Side-chain edits in a minibinder against a bacterial nucleotidyltransferase substrate binding protein like protein

A phenylalanine on a hydrophobic loop marks this site on the target, a bacterial nucleotidyltransferase substrate binding protein like protein. Around it lie helices rich in lysine and other polar residues. The structures here are predictions, and every change in binding is computed from them rather than measured.

Target: MLQKIHDKLEKLEKALEKLEFMLSKGIDKDRAYIDSSIQRFEFVFELFWKSLKAFLEYVGKPAIFPRQIFEEAYKGNLIDEEKTWLQMMKDRNQISHSYDESLADDIYNNIKTYLPILKGTFSKLKSLETDLVTNK

Starting binder, 88 residues: QNAEDVVLTEDDIEFFRRFVQAPDDDEDDTPDFQRLRRALKGLSDEEQMAFLRKLLRALSGGSAEERQAGLRRILAQAQAAARRAGRQ

The two are predicted to dock like this:
Amino acid sequence: MLQKIHDKLEKLEKALEKLEFMLSKGIDKDRAYIDSSIQRFEFVFELFWKSLKAFLEYVGKPAIFPRQIFEEAYKGNLIDEEKTWLQMMKDRNQISHSYDESLADDIYNNIKTYLPILKGTFSKLKSLETDLVTNK
Amino acid sequence: QNAEDVVLTEDDIEFFRRFVQAPDDDEDDTPDFQRLRRALKGLSDEEQMAFLRKLLRALSGGSAEERQAGLRRILAQAQAAARRAGRQ
């Protein structure tokens, strides 16, 4: 249980660092940086909601669906609001359905606004994991 | 109890289909969810959607203990449905 959380947060940290790096490179001529940033956001979002799921399961709250996970995570103070995370979910699903450069540009701009929230939430989850370990 | 209105969104359906399509032994899921996935894979799309509604209702309210009991009840129902479908 705690090892699952630890392993997910290690992967999440690396994925988040790479997303931040790609976003720092800005706009590119042939869309490679935009497309890479979007792919890295998909990985970050996937790892994030699965990390929240693992925290909830540790406290005995079974969860399958991101919508329920975000609701319970908010109630449990794992995240500060639901609305942004639900928008992230929408953006992630739109990426999976089709590629459209206008849609990709909109999602890219949204990801830039998500990054501070993702980083703040990661720091909070890492602190909570540390607290769980020290209670042994 | 929010039993009167469980509205399925496209996002809910998308993530449920990903859940059903994942490997049967995905270690990210509890044993109960792994068993649920196996049972749901044996069902028609219509039956899967009916179970999606039940899952959303069971996981959306109550205590952690009530949600776990609801999940296990739904698992038993899905397993029974899959066994009936396998007789075809």

The binder surrounds that phenylalanine, target F65, with F16 from helix 1 and leucines from helix 3. Helix 1 also runs past target N93, an acidic loop faces the target's lysines, and helices 2 and 4 meet target P62. Both chains have an R67 and a Q68, so target residues are labelled throughout.

The first mutant, L55→I, alters a helix 3 leucine resting on target F65. It is neither a better nor a poorer predicted binder than the start. Isoleucine keeps the contact, probably because its size and hydrophobicity are similar. Only improvements are carried forward, so the start remains the running best.

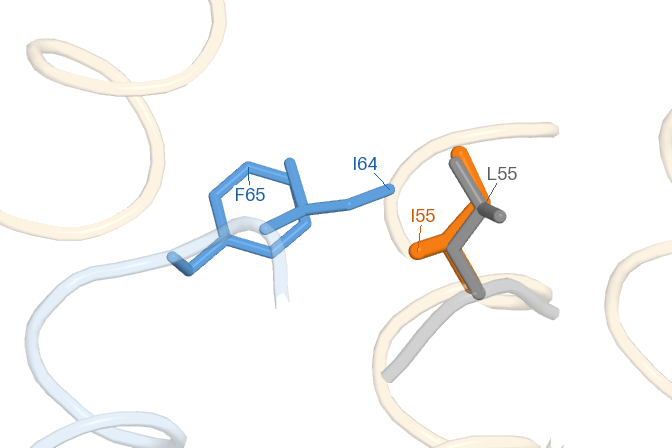
L55→I beside target I64 and F65, with the old side chain gray, the new one orange and target residues blue. The close-ups each come from a single predicted structure, whose polar contacts are dashed; the text counts only contacts that most of the models share.

One turn along, L59→F replaces a leucine touching target P62, I64 and Q68. Predicted binding is about the same. The ring lies against target P62 and A63 while the backbone hydrogen-bonds to target Q68, apparently an even trade.

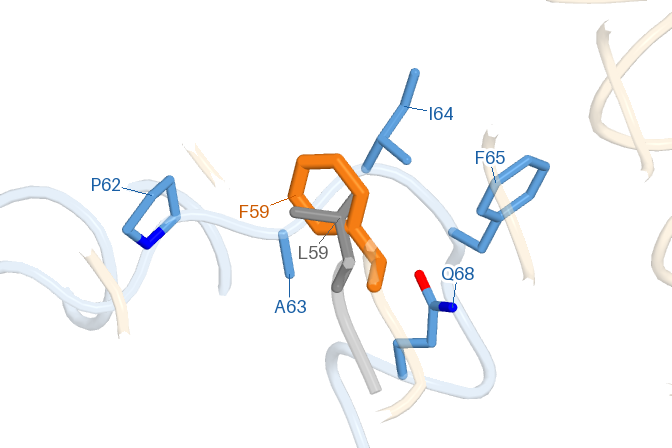
L59→F with target P62, A63, I64, F65 and Q68.

In helix 4, R67→Q changes an arginine that pairs with target E72 but also sits near the positive target K75. This is a far better predicted binder and becomes the running best. Glutamine hydrogen-bonds to target E72 and leans on P62, while binder A64 gains contact with target G60 and K61. The likely benefit is shedding charge repulsion while keeping a polar partner.

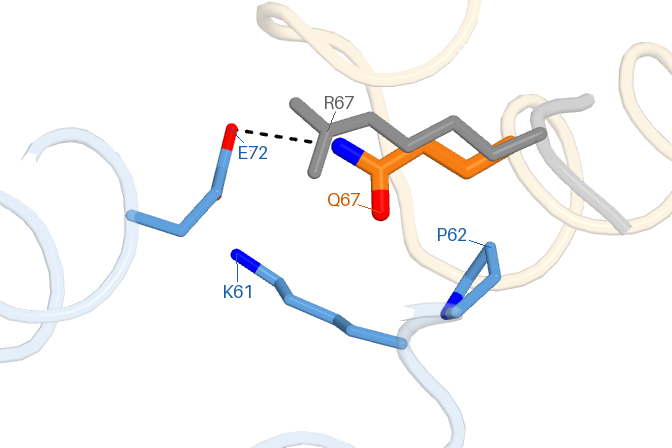
R67→Q with target K61, P62 and E72.

L55→F puts a ring in place of the leucine against target F65. The result is a far poorer predicted binder. The ring reaches target I64 as well as F65, but binder Q67 and V7 lose hydrogen bonds to the target. Since isoleucine is tolerated, the extra bulk probably disturbs how the binder sits.

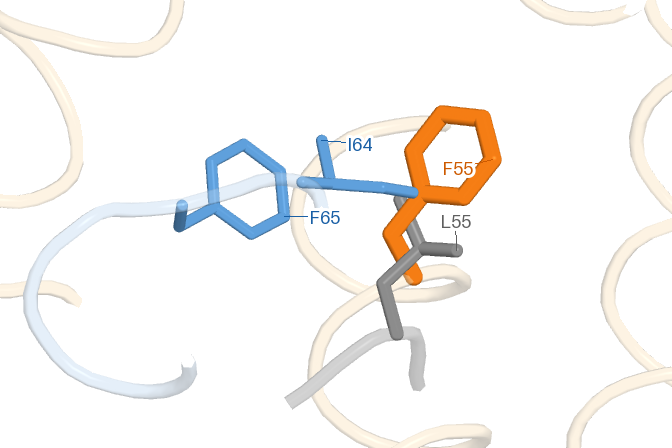
L55→F with target I64 and F65.

F16→L shrinks helix 1's contact with target F65. The mutant is a comparable predicted binder. Leucine makes no lasting contact with the target, which suggests that this ring is dispensable here.

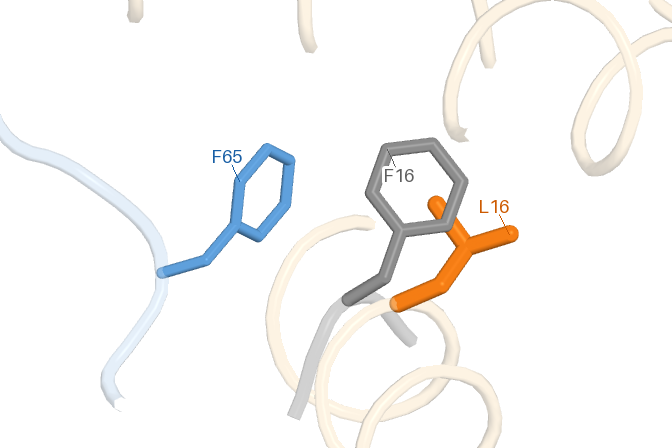
F16→L with target F65.

Q68→N shortens a helix 4 amide that touches target P62 and hydrogen-bonds to the backbone of target G60. Predicted binding hardly moves. Asparagine makes both contacts, so the shorter reach seems sufficient.

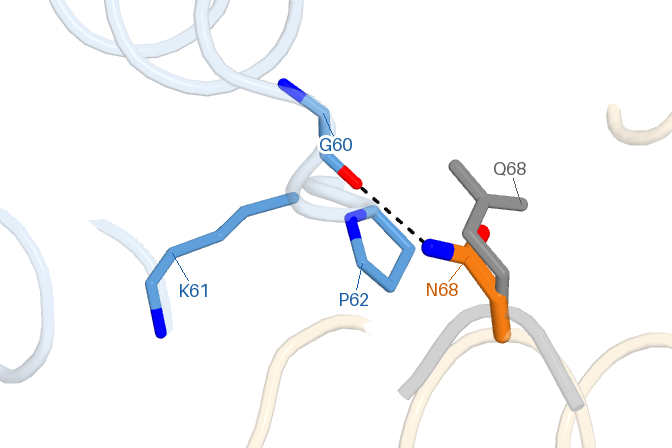
Q68→N with target G60, K61 and P62.

In helix 3, S60→R replaces a serine hydrogen-bonded to target E71. As a predicted binder it is level with the running best. Arginine finds no steady partner despite the nearby acid, and the serine's bond appears to matter little.

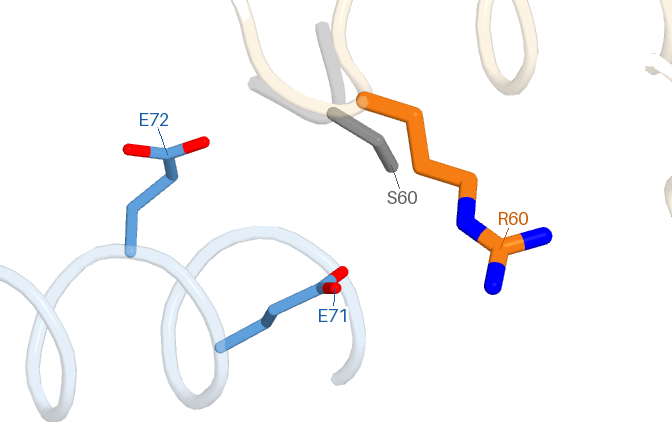
S60→R with target E71 and E72.

A64→D puts a charge where helix 4 lies against target G60 and K61. This one is a poorer predicted binder. Aspartate forms a salt bridge with target K61, but alanine's packing goes, as does the backbone hydrogen bond from binder V7 to target R67. The new pair probably does not repay those losses.

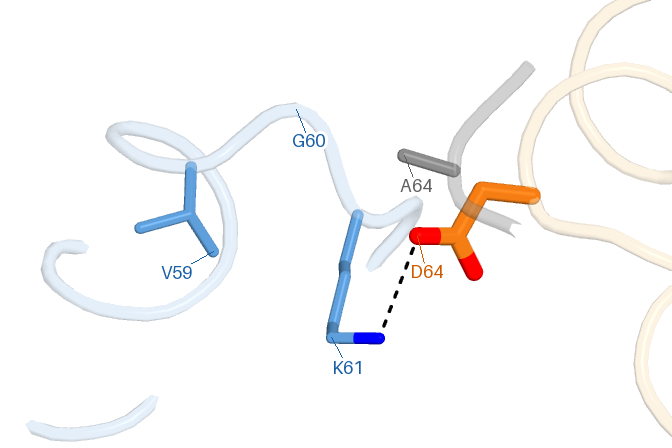
A64→D with target V59, G60 and K61.

Back in helix 1, E14→T changes a glutamate that touches target N93 and hydrogen-bonds to target H97. Modelled binding is essentially unchanged. Threonine keeps only the first contact, so the bond to histidine looks optional.

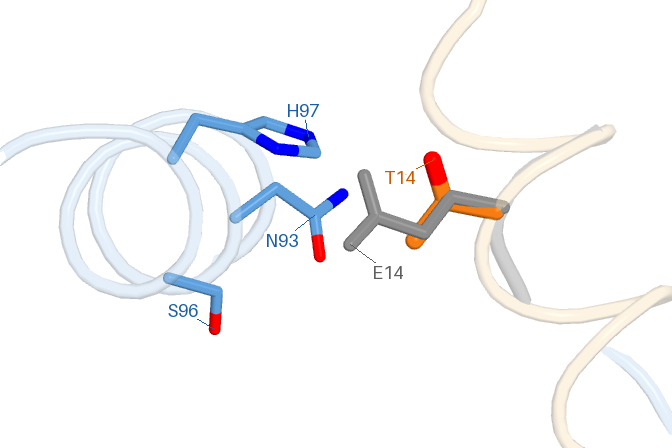
E14→T with target N93, S96 and H97.

E27→Y alters a loop residue that only grazes target K4. It gives a similar predicted binder. Tyrosine settles against target W49, but binder F15 loses several contacts, which may cancel any gain.

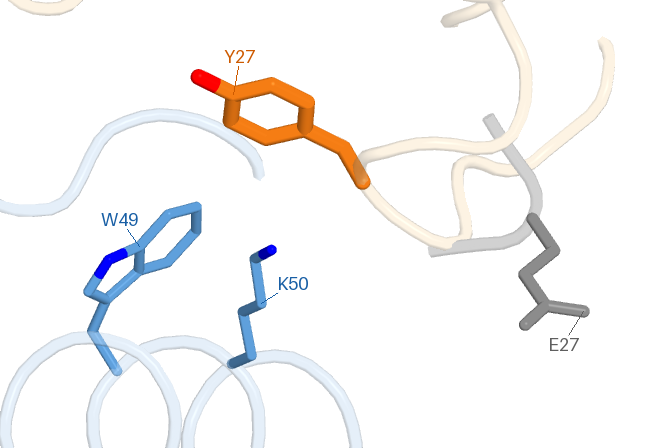
E27→Y with target W49 and K50, the old binder overlaid on the new pose.

D11→F replaces a helix 1 aspartate that lies on target M89 and K90 and hydrogen-bonds to target N93. The mutant is no better or poorer a predicted binder. The ring covers target P66, M89 and N93, and that packing plausibly substitutes for the hydrogen bond.

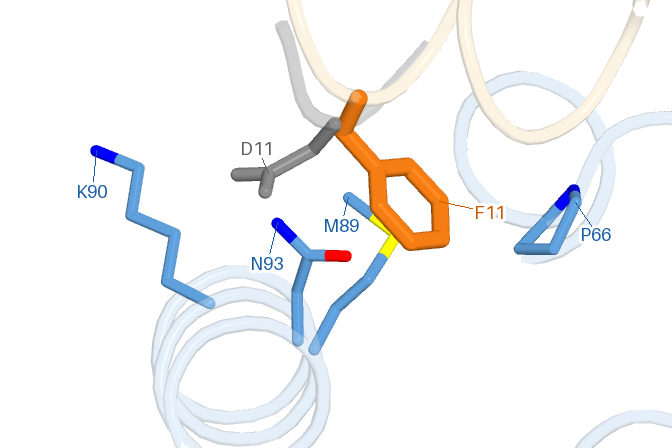
D11→F with target P66, M89, K90 and N93.

E14→D shortens the glutamate beside target N93 and H97. Predicted binding stays about where it was. Aspartate holds the histidine and gives up the packing, the reverse of threonine, so neither contact alone seems essential.

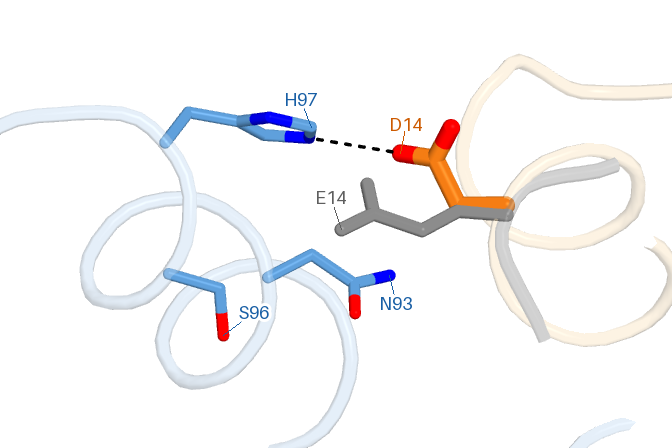
E14→D with target N93, S96 and H97.

D12→W replaces the helix 1 aspartate that lies against target R67 and forms a salt bridge with it. A poorer predicted binder results. Tryptophan spreads over target F65, R67 and Q68, and binder D11 takes up the arginine while losing its bond to target N93. Either the missing charge or the added bulk could be responsible.

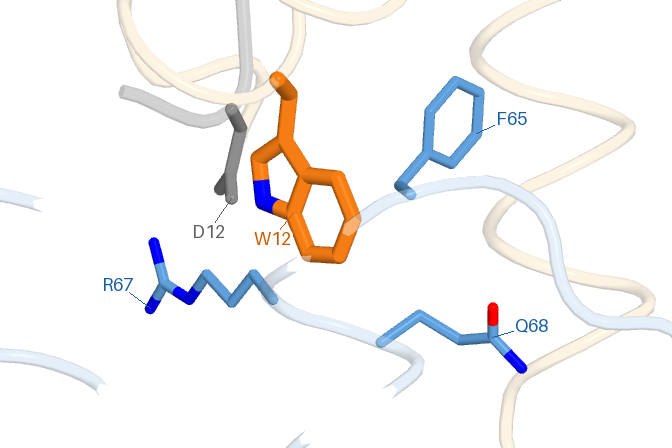
D12→W with target F65, R67 and Q68.

F16→W enlarges the ring that meets target F65. This is an equivalent predicted binder. Tryptophan keeps the contact, and taken with leucine, the result suggests some freedom in size here.

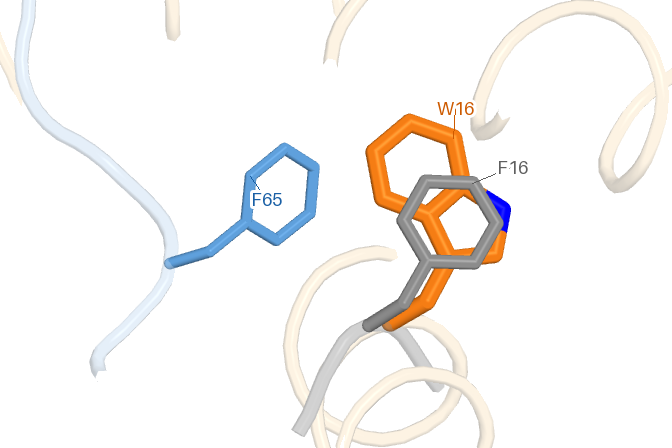
F16→W with target F65.

E27→D trims the loop glutamate that brushes target K4. There is no appreciable change in predicted binding. Aspartate is just as marginal to the interface and carries the same charge, which probably explains it.

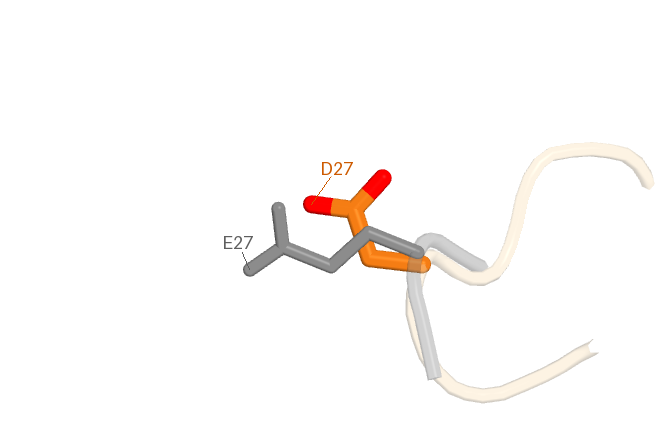
E27→D, with no target residue near enough to draw.

F15→N puts a small amide in place of a helix 1 ring that contacts target F45, W49, P66, M89 and N93. The mutant is a far better predicted binder and takes over as the running best. Asparagine stays against target P66 and hydrogen-bonds to target N93. Elsewhere, binder R18 bonds to target S96, F19 reaches target F65, and D26 pairs with target K50. Removing the ring may let helix 1 and the following loop seat more comfortably.

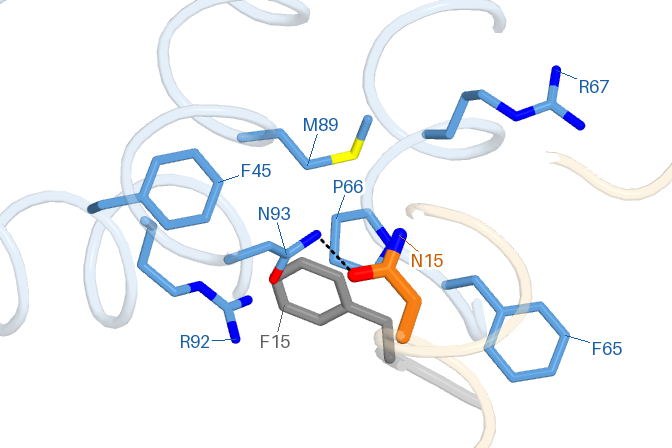
F15→N with target F45, P66, M89 and N93 among its neighbours.

D29→V + L56→D changes both a loop aspartate paired with target K53 and a helix 3 leucine lying on target F65 and Q68. Together they make a far poorer predicted binder. Valine only skims target K53 and I64, and the new aspartate holds no stable contact. Losing the salt bridge and putting a charge beside an aromatic ring could both be costly, but their shares cannot be separated.

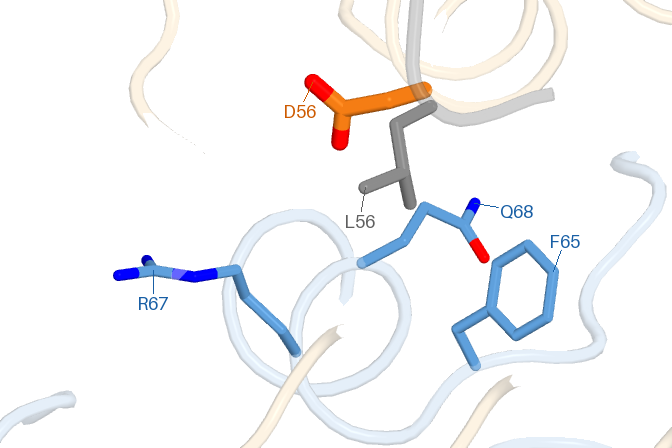
L56→D with target F65, R67 and Q68.

F33→Q + R57→L replaces a helix 2 ring on target A63 and I64, along with a helix 3 arginine that has no regular target contact. This is a better predicted binder, and both edits enter the running best. Glutamine still touches target I64 and adds hydrogen bonds to target K53, E57 and the backbone of A63, while L57 stays off the interface. Those bonds are a plausible explanation, though leucine might help the binder's own helix, and neither edit is tested alone.

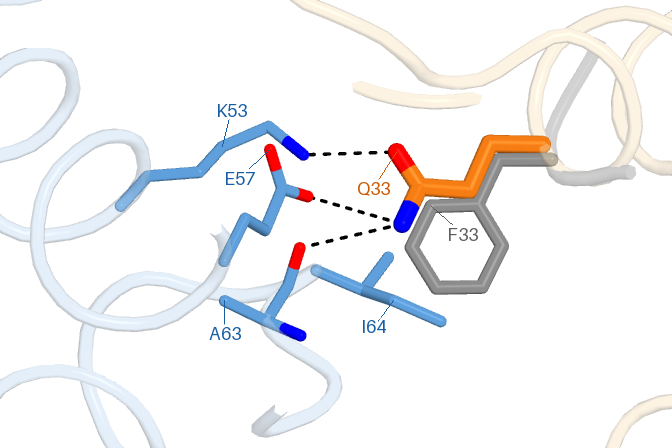
F33→Q with target K53, E57, A63 and I64.

F16→V + Q68→N alters the ring on target F65 and the glutamine that now only touches target P62. The pair gives a poorer predicted binder. Both contacts survive, and asparagine bonds to the backbone of target G60, but binder L56 and L59 leave target F65 and N15 loses its bond to target N93. Q68→N is neutral in an earlier background, so suspicion falls on valine, a weak helix former, without proof.

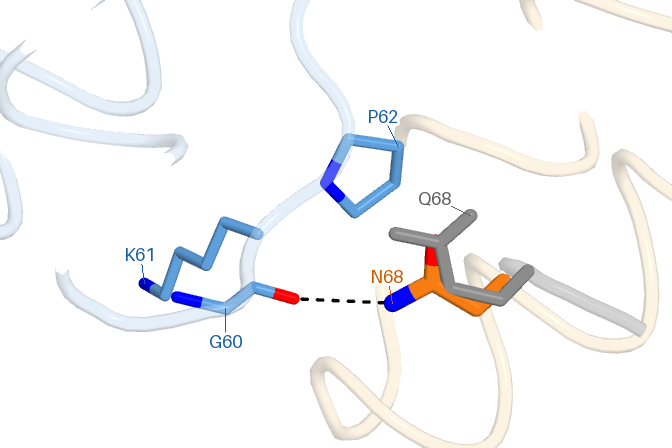
Q68→N with target G60, K61 and P62.

The best design overall carries F15→N + F33→Q + R57→L + R67→Q and is a far better predicted binder than the start, with a confidently modelled interface.

Final binder: QNAEDVVLTEDDIENFRRFVQAPDDDEDDTPDQQRLRRALKGLSDEEQMAFLRKLLLALSGGSAEEQQAGLRRILAQAQAAARRAGRQ

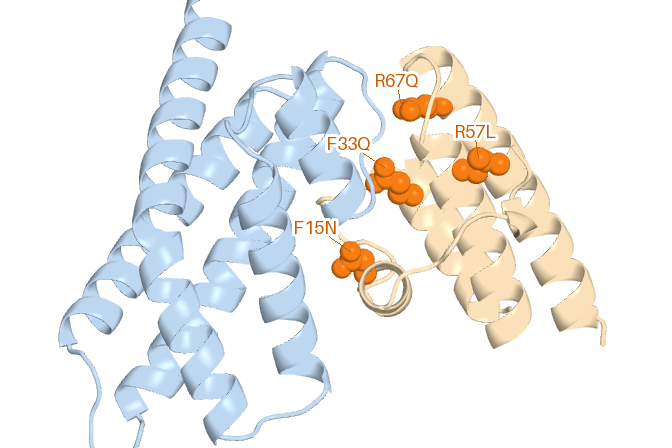
The final complex, with the target pale blue, the binder pale orange and side chains that differ from the start as orange spheres.

The predictions favor a hydrophobic centre with a polar rim. Binder F16, F19, L52, L55, L56 and L59 enclose target F65, while L71 covers target P62 and I64. Position 55 does best with a leucine-sized side chain, whereas position 16 accepts leucine or tryptophan. Around this centre, neutral amides are favored: asparagine at 15 facing target N93, glutamine at 67 beside target P62 and, with less certainty, glutamine at 33 by target K53 and E57. Acids supply the salt bridges, from D12 to target R67 and from D26, D28 and D29 to the cluster of target K8, K50 and K53. Binder positions 11, 14, 27 and 60 tolerate the substitutions tried.

The predictions argue against bulky rings at binder positions 12, 15 and 55, arginine at 67 and aspartate at 64, and against the pairs D29→V + L56→D and F16→V + Q68→N. A side chain that touches more of this target is not necessarily favored, so each is best judged together with what its neighbours gain or lose.